# A nanobody against an ABM domain protein from Sordariomycetes

A tryptophan sits in a loop of the target, an ABM domain-containing protein from Sordariomycetes fungi, with the starting nanobody's CDR3 resting against it. Around it lie loops dotted with aspartates, while CDR1 meets a neighboring set of strands. None of these binders has been made or assayed, and all structures and binding effects are computed.

Target sequence: MFVLVPLCDVPSREKSDRLLELIARIAPFTARSEPECRAYAWFRNAEDTDAVPGHWVRGIEVYETQEANRETHRAGEAYREFRAAVAAEGLLNGYPDMRFWRATGVGFLTRAPINMMADREATKNQYIIVQDLSPKQGAKSKVLDTLGSVVNSVESVSSVGSFWVLERENKEDGDDVIVFARFDCKNSYEAFMATDAGQTWKTVGDLCQAALTTTWTEAGIGFLGR

Starting nanobody: QVQLQESGGGLVQAGGSLRLSCAASGNIIGLFPTGWYRQAPGKERELVAGITSGGSTNYADSVKGRFTISRDNAKNTVYLQMNSLKPEDTAVYYCAVLIGRTGFDSNHARYWGQGTQVTVSS

The predicted pose of the binder on its target:
């Protein structure tokens, strides 16, 4: 399996609404017709920060093969309409962050399959955390061990629907780590961060040369798991 | 708030060396590409050297073998070691962090330093 966690520079809030509208047309087709796509979900920015402006958007896409993305997903009619609109309407400021990721074996994408498009009342308040980590030289295994300790605690915390630890698909490209975490609401995230497990999660930053945590809200677009 | 501050510029004789520093706030060096760029009077800003999030480096042909980009994670700082300096290296040198990118296209850089002047006399 390989994973995309796109980060898109969208020029304005109006254009991010339009971009997400177009992606919302892709997601149902992918859910029904692309069994090798194991997750396809897109989110709104929950904050407006200097590093990641509030009108930028982020997604997560999980494929069994690179071919399932390049040949099957990108061949779809709604995807081609999306690409045409992006070009014609200037919806992206340059090529997004499309680095390839893979599972480290730490954590999980989802406890059970979830469809944000169908299960709106159960999903509409979800709060997503994406944490970009650059471990200090030689510290990646300690980062993974620390996150593994957090995941052990997460086992008993039902408000956490995702806690997934990703690494570069090709290890020669770097020691970067992404954490994808999903809480049933913002208050659950805040409560978790106050626990011993949440404090352990915070200590990961001491093992990193750089770290960036961004927060995202559910937008009714896509699914996680099958 | 991300802010970048260059330092280390100055006047140097041809054949000499300088080390430029780019100190960043916000602890983001190493997550995204960082580049050194230069602009001589009457010329467009050009990439001199870049380092990706994964640590891969890229150099302009005119500086290969003479310049080295590196980063110091503890100080949240990127360096440009400039050796065997030539008068044609005279320019204002800028650093940039390219958040949300994998390459060094200056048109997509959101954060720039103020620049530091490098002058190489013959």

Numbering runs sequentially along each chain rather than by an antibody scheme. Every replacement is in the binder, and each trial is compared with the reference, the best design up to that point.

## Trial 1: Asn27→Gly/Gly30→Tyr

In CDR1, Asn27 only grazes target residues Gln209 to Ala211, and Gly30 hydrogen-bonds through its backbone to the target's Ser134. The pair is predicted to weaken binding greatly. No reliable pose emerges. Tyrosine may crowd the strands, or the new glycine may loosen the loop.

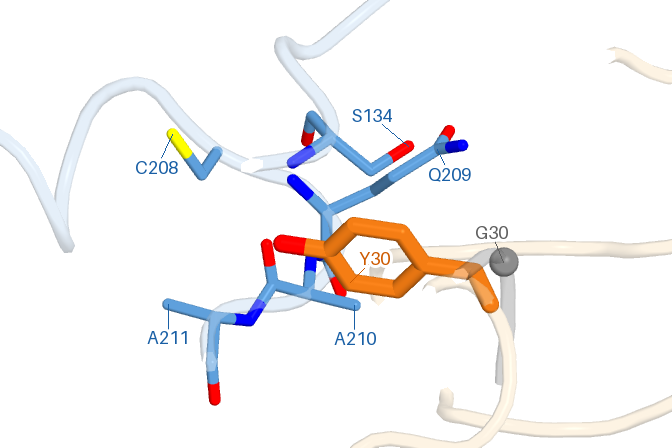
Gly30→Tyr laid onto the earlier pose near target Ser134 and Gln209 to Ala211, with the old side chain gray, the new one orange and target residues blue. Here and below, any dashes link polar atoms that lie close in one sampled model; the discussion ignores those that don't recur across predictions.

## Trial 2: Gly30→Trp/Tyr111→Arg

Gly30 has its bond to target Ser134, while Tyr111 in CDR3 lies against the target's Asp50 and hydrogen-bonds to its backbone. The result is a large predicted loss, with no trustworthy placement of the nanobody. Bulk at position 30 is again a suspect, though removing the tyrosine could also explain it.

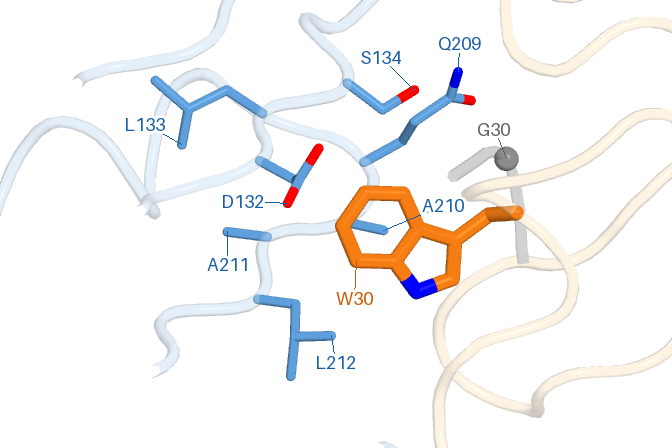
Gly30→Trp beside target Asp132 to Ser134 and Gln209 to Leu212.

## Trial 3: Ile99→Thr/Arg110→Lys

Both CDR3 residues touch the target's Trp56. Ile99 also meets target Ala51, and Arg110 reaches target Pro53 and the Asp50 backbone. Predicted binding weakens sharply, and the pose becomes uncertain. A smaller, polar threonine would plausibly cover this hydrophobic patch poorly, but the lysine may contribute too.

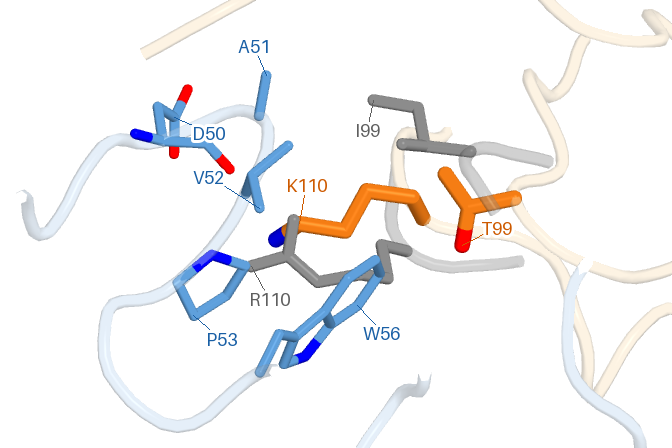
Ile99→Thr/Arg110→Lys laid onto the earlier pose beside target Asp50 to Pro53 and Trp56.

## Trial 4: Arg101→Gly

Arg101 in CDR3 forms a salt bridge with target Asp9 and hydrogen-bonds to the backbone of target Asn93 and Tyr95. This single replacement brings a large predicted loss and leaves no dependable pose. Glycine offers neither the charge nor the reach, so the arginine probably anchors the loop.

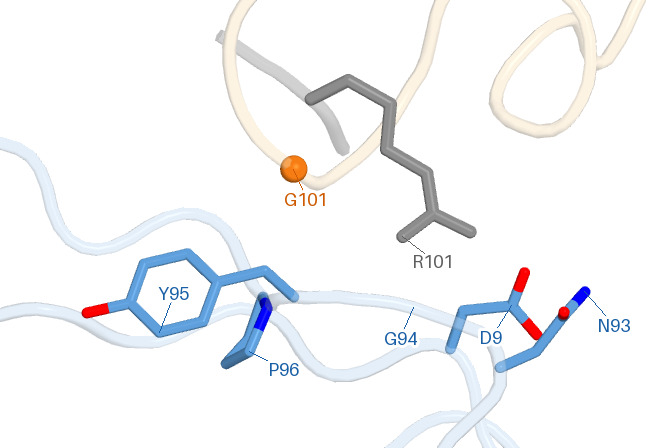
Arg101→Gly laid onto the earlier pose near target Asp9 and Asn93 to Pro96.

## Trial 5: His108→Ser

His108 in CDR3 rests on the target's Gly94. Serine here is predicted to strengthen binding greatly, and this design becomes the reference.

Ser108 touches target Asn93, and other contacts shift. Binder Asn27 settles on target Ala210, the Leu31 backbone bonds to target Arg99, and Thr102 leaves that arginine to bond with the target's Pro96 backbone. Binder Arg101 gives up its bond to target Tyr95. The smaller side chain may let CDR3 seat more comfortably.

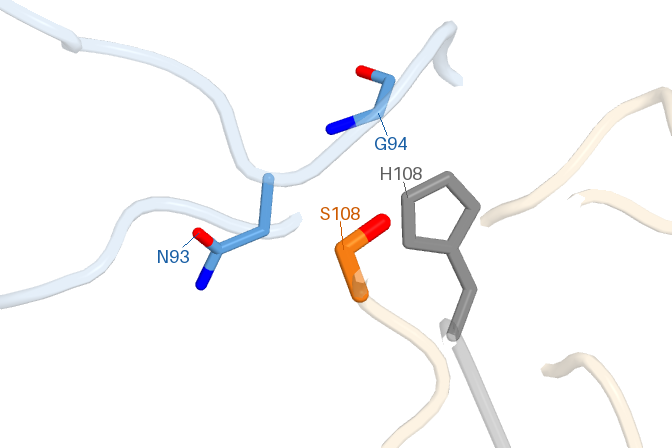
His108→Ser beside target Asn93 and Gly94.

## Trial 6: Thr102→Gln/Gly103→Ser

Thr102 in CDR3 lies on target Tyr95 and hydrogen-bonds to the backbone of target Pro96 and Met98, whereas Gly103 has no lasting contact. The pair is predicted to weaken binding.

Gln102 touches target Arg99 instead, and Ser103 finds no steady partner. The backbones of binder Val2 and Leu31 lose their bonds to target Asp50 and Arg99, respectively. Either replacement could have disturbed the loop's fit.

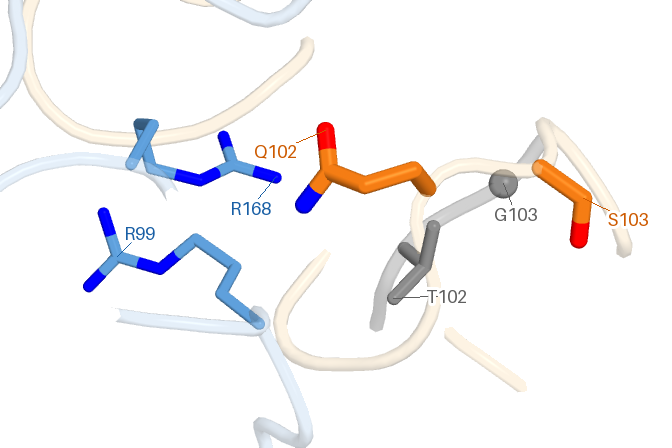
Thr102→Gln/Gly103→Ser near target Arg99 and Arg168, with the old binder laid onto the new pose.

## Trial 7: Thr102→Gln/Arg110→Gly

Thr102 still follows the target's Tyr95 to Met98 loop, and Arg110 leans on target Pro53 and Trp56. This combination gives a predicted gain, and both replacements enter the reference.

Gln102 lies against target Tyr95 and Met98, bonding backbone to backbone with the former and also reaching the latter's backbone. Gly110 makes no steady contact. Binder Asn27 gains a bond to the target's Gln209 backbone, and at target Asp50, binder Gln1 gains a bond as Val2 and Tyr111 lose contacts. Glutamine evidently can fit, which hints that Ser103 was the difficulty in trial 6, but its share of this gain is unknown.

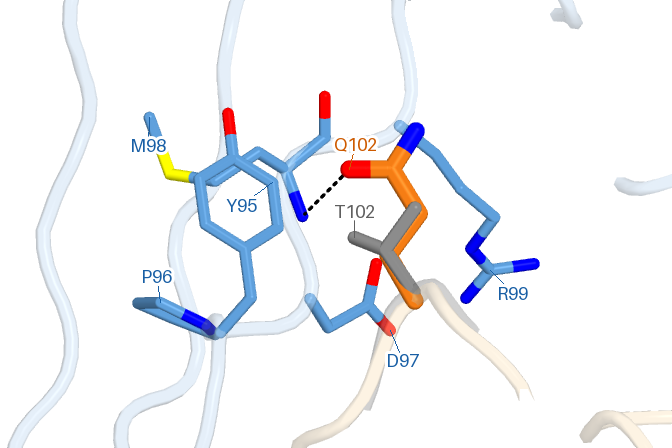
Thr102→Gln beside target Tyr95 to Arg99.

## Trial 8: Ser56→Lys

The binder's Ser56, in CDR2, just brushes target Glu172. Lysine is predicted to strengthen binding and is carried forward. It lies along Glu172 and forms a salt bridge with the target's helical Asp173. A long, positive side chain seems to suit an acidic patch that serine could hardly reach.

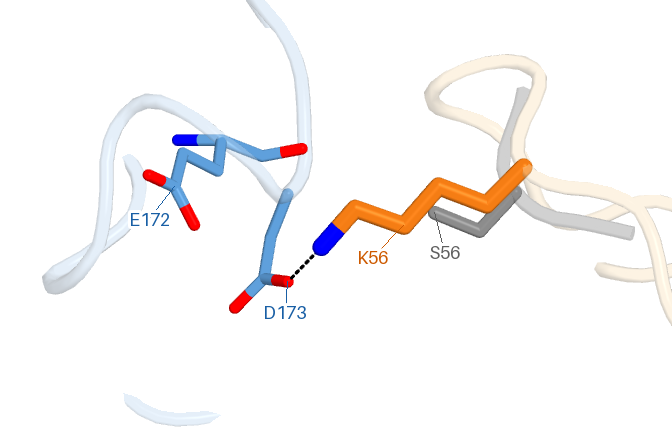
Ser56→Lys beside target Glu172 and Asp173.

## Trial 9: Asn27→Val/Gln102→Ile

Asn27 touches target Ala210 and bonds to the Gln209 backbone, while Gln102 sits on target Tyr95 and Met98 and bonds to the Met98 backbone. A large predicted loss follows, without a credible pose. Neither new side chain can hydrogen-bond, which may be the cost at one site or both.

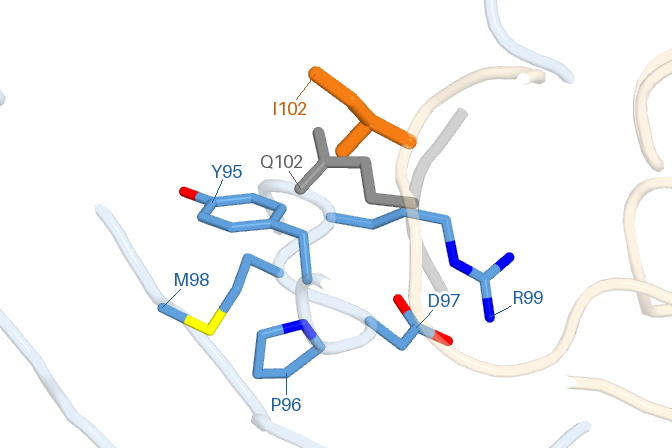
Gln102→Ile laid onto the earlier pose beside target Tyr95 to Arg99.

## Trial 10: Leu31→Ile/Ser108→Asp

Leu31 in CDR1 nestles against two target strands, Asp132 to Ser134 and Ala210 to Leu212. Ser108 now only skims target Asn93 and Gly94. Together the replacements are predicted to weaken binding substantially.

Ile31 has a backbone bond to target Arg99 but no longer touches Leu133 or Ser134. Asp108 has no stable contact, and binder Gln102 loses its bond to target Met98. Isoleucine's earlier branch may fit the strands less well, and added negative charge may be unwelcome near this acidic surface.

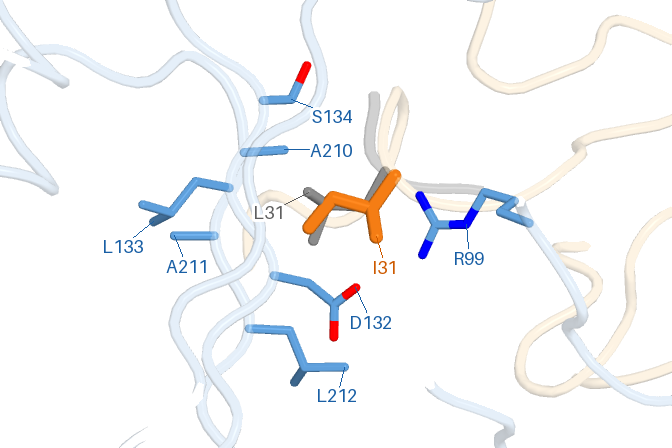
Leu31→Ile among target Arg99, Asp132 to Ser134 and Ala210 to Leu212.

## Trial 11: Gly30→Ala/Arg101→Lys

Gly30 bonds through its backbone to target Ser134. Arg101 holds its salt bridge to target Asp9 and bonds to the Asn93 backbone. The outcome is a predicted gain, and the reference takes both replacements.

Ala30 rests on target Gln209 in place of the Ser134 bond, and Lys101 keeps the salt bridge while letting go of Asn93. A methyl group apparently fits at position 30, and charge seems to be the useful feature at 101. The gain cannot be assigned to either alone.

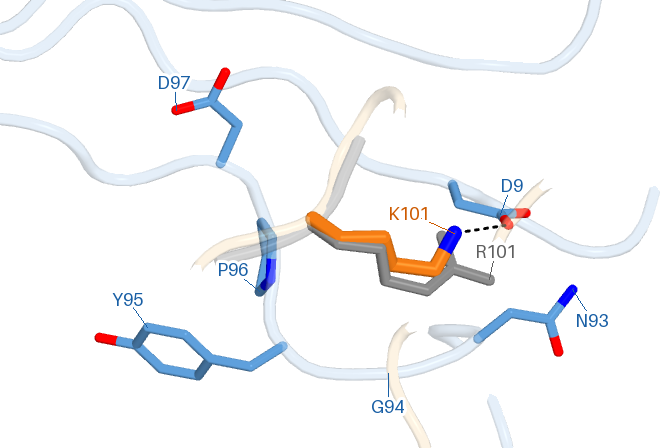
Arg101→Lys beside target Asp9 and Asn93 to Asp97.

## Trial 12: Leu31→His/Ile99→Met

Leu31 spans the two target strands, and the binder's Ile99 sits on target Ala51 and Trp56. Predicted binding falls steeply, and the nanobody adopts a different pose.

His31 keeps only Ala210 and Ala211 of the strand contacts, with a backbone bond to target Arg99, while Met99 moves to target Pro96 and Asp97. Both original hydrophobic contacts are disrupted, so either might be responsible.

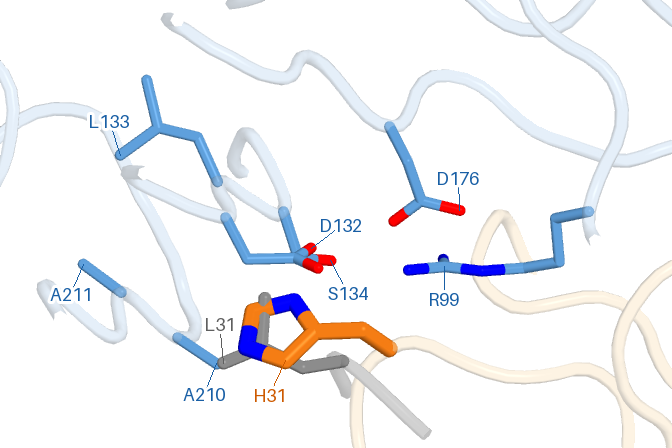
Leu31→His near target Arg99, Asp132 to Ser134, Ala210 and Ala211.

## Trial 13: Ala30→His/Leu31→Val

Ala30 touches target Gln209, next to Leu31 on the strands. Replacing both is predicted to weaken binding severely, and no convincing pose is found. Histidine may be too large for the first position, valine too short for the second, or both.

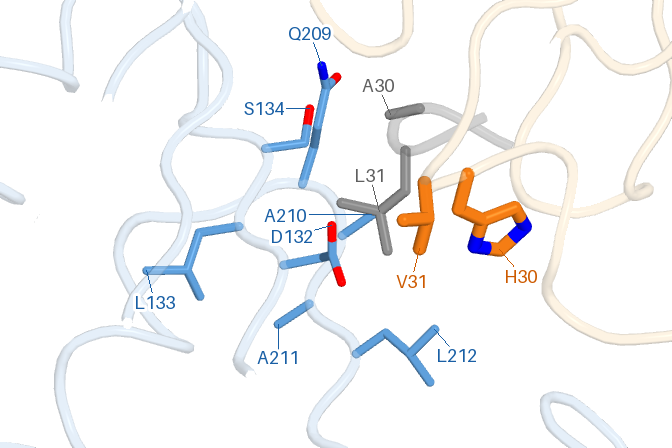
Ala30→His/Leu31→Val beside target Asp132 to Ser134 and Gln209 to Leu212.

## Trial 14: Lys101→Gly

Lys101 lies against target Asp9 in a salt bridge. Glycine produces a large predicted loss.

It makes no lasting contact, and binder Ile99 and Gly100 lose their holds on target Ala51 and Asp97, respectively. Binder Phe32 shifts from target Leu212 to Arg99. New backbone bonds, from binder Ala30 to target Ser134 and binder Asn107 to target Tyr95, do not compensate. The salt bridge probably helps keep the neighboring residues in register.

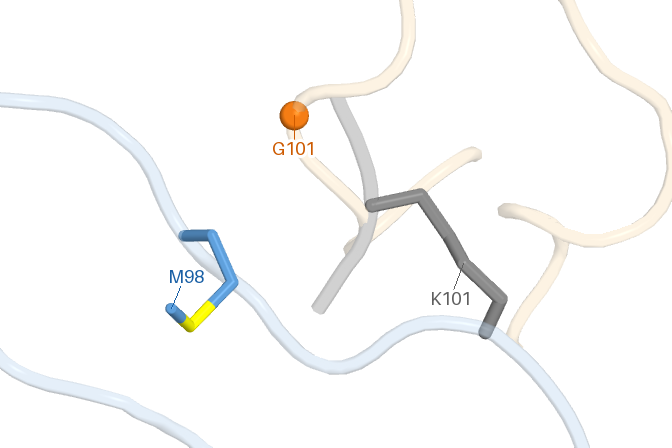
Lys101→Gly near target Met98, with the old binder laid onto the new pose.

## Trial 15: Lys101→Tyr

Again the residue replaced is the lysine paired with target Asp9. Tyrosine is predicted to weaken binding greatly, leaving the pose unresolved. Since both glycine and a large neutral side chain fare poorly, positive charge looks more important here than filling space.

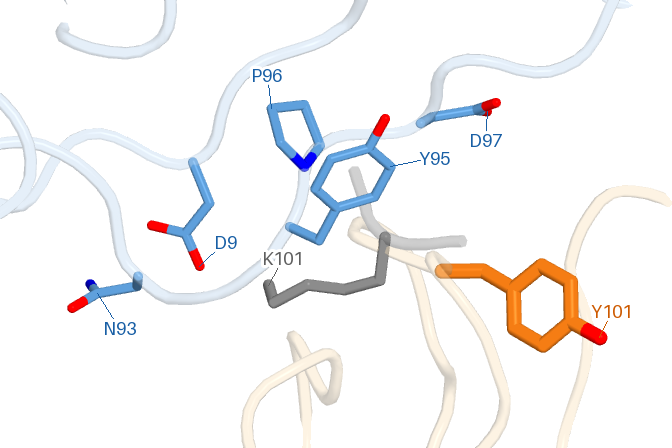
Lys101→Tyr laid onto the earlier pose near target Asp9, Asn93 and Tyr95 to Asp97.

## Trial 16: Gly100→Val/Tyr111→Phe

Gly100 in CDR3 bonds backbone to backbone with target Asp97. Tyr111 touches target Ala51 and hydrogen-bonds to the backbone of Asp50 and Ala51. The predicted loss is large, and no pose is well supported. Valine may obstruct the close backbone approach, and phenylalanine lacks the hydrogen-bonding hydroxyl; the trial cannot separate the two.

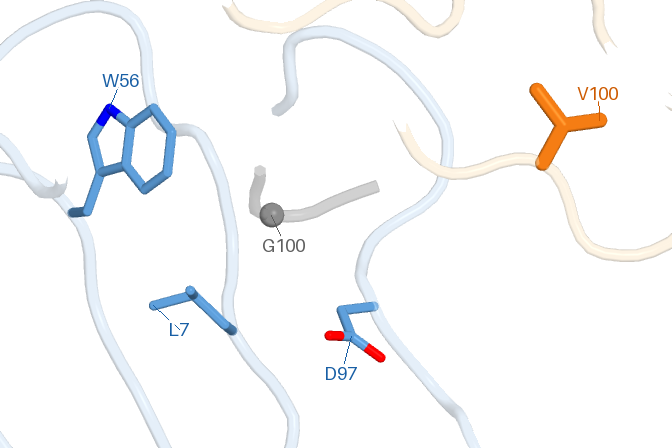
Gly100→Val laid onto the earlier pose near target Leu7, Trp56 and Asp97.

## What this target wants from a binder

The best design comes from trial 11 and carries Gly30→Ala/Ser56→Lys/Arg101→Lys/Thr102→Gln/His108→Ser/Arg110→Gly. It is predicted to bind far more strongly than the start, with a confidently modelled interface.

Final nanobody: QVQLQESGGGLVQAGGSLRLSCAASGNIIALFPTGWYRQAPGKERELVAGITSGGKTNYADSVKGRFTISRDNAKNTVYLQMNSLKPEDTAVYYCAVLIGKQGFDSNSAGYWGQGTQVTVSS

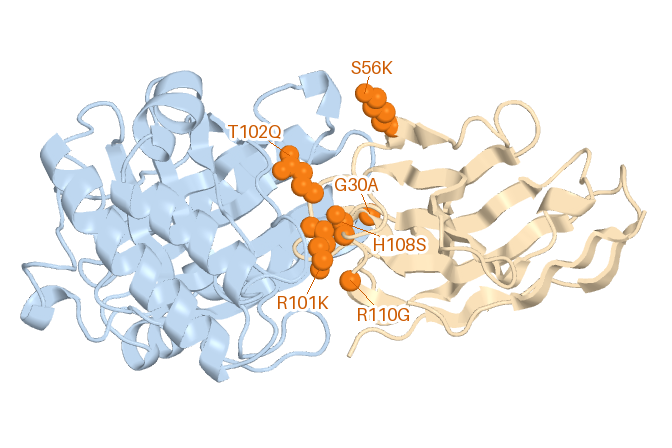
The whole final complex, with the target pale blue, the binder pale orange and side chains that differ from the start as orange spheres.

The clearest predicted preferences come from single replacements. Binder position 101 favors lysine or arginine facing target Asp9, and position 108 favors serine over histidine. Position 56 favors lysine near target Glu172 and Asp173, although that salt bridge is not a steady feature of the final model.

Paired replacements give less certain guidance. The predictions favor keeping the binder's Leu31 on the target strands, Ile99 against target Trp56, and Gly100 close to target Asp97. They also favor side chains able to bond to the target's backbone: asparagine at binder position 27, glutamine or threonine at 102, and tyrosine at 111. Position 30 suits alanine or glycine, and 110 can do without a side chain.

The predictions argue against removing the positive charge at 101 and, more tentatively, against placing a ring at 30, reshaping the hydrophobic side chains at 31 and 99, or adding an aspartate at 108.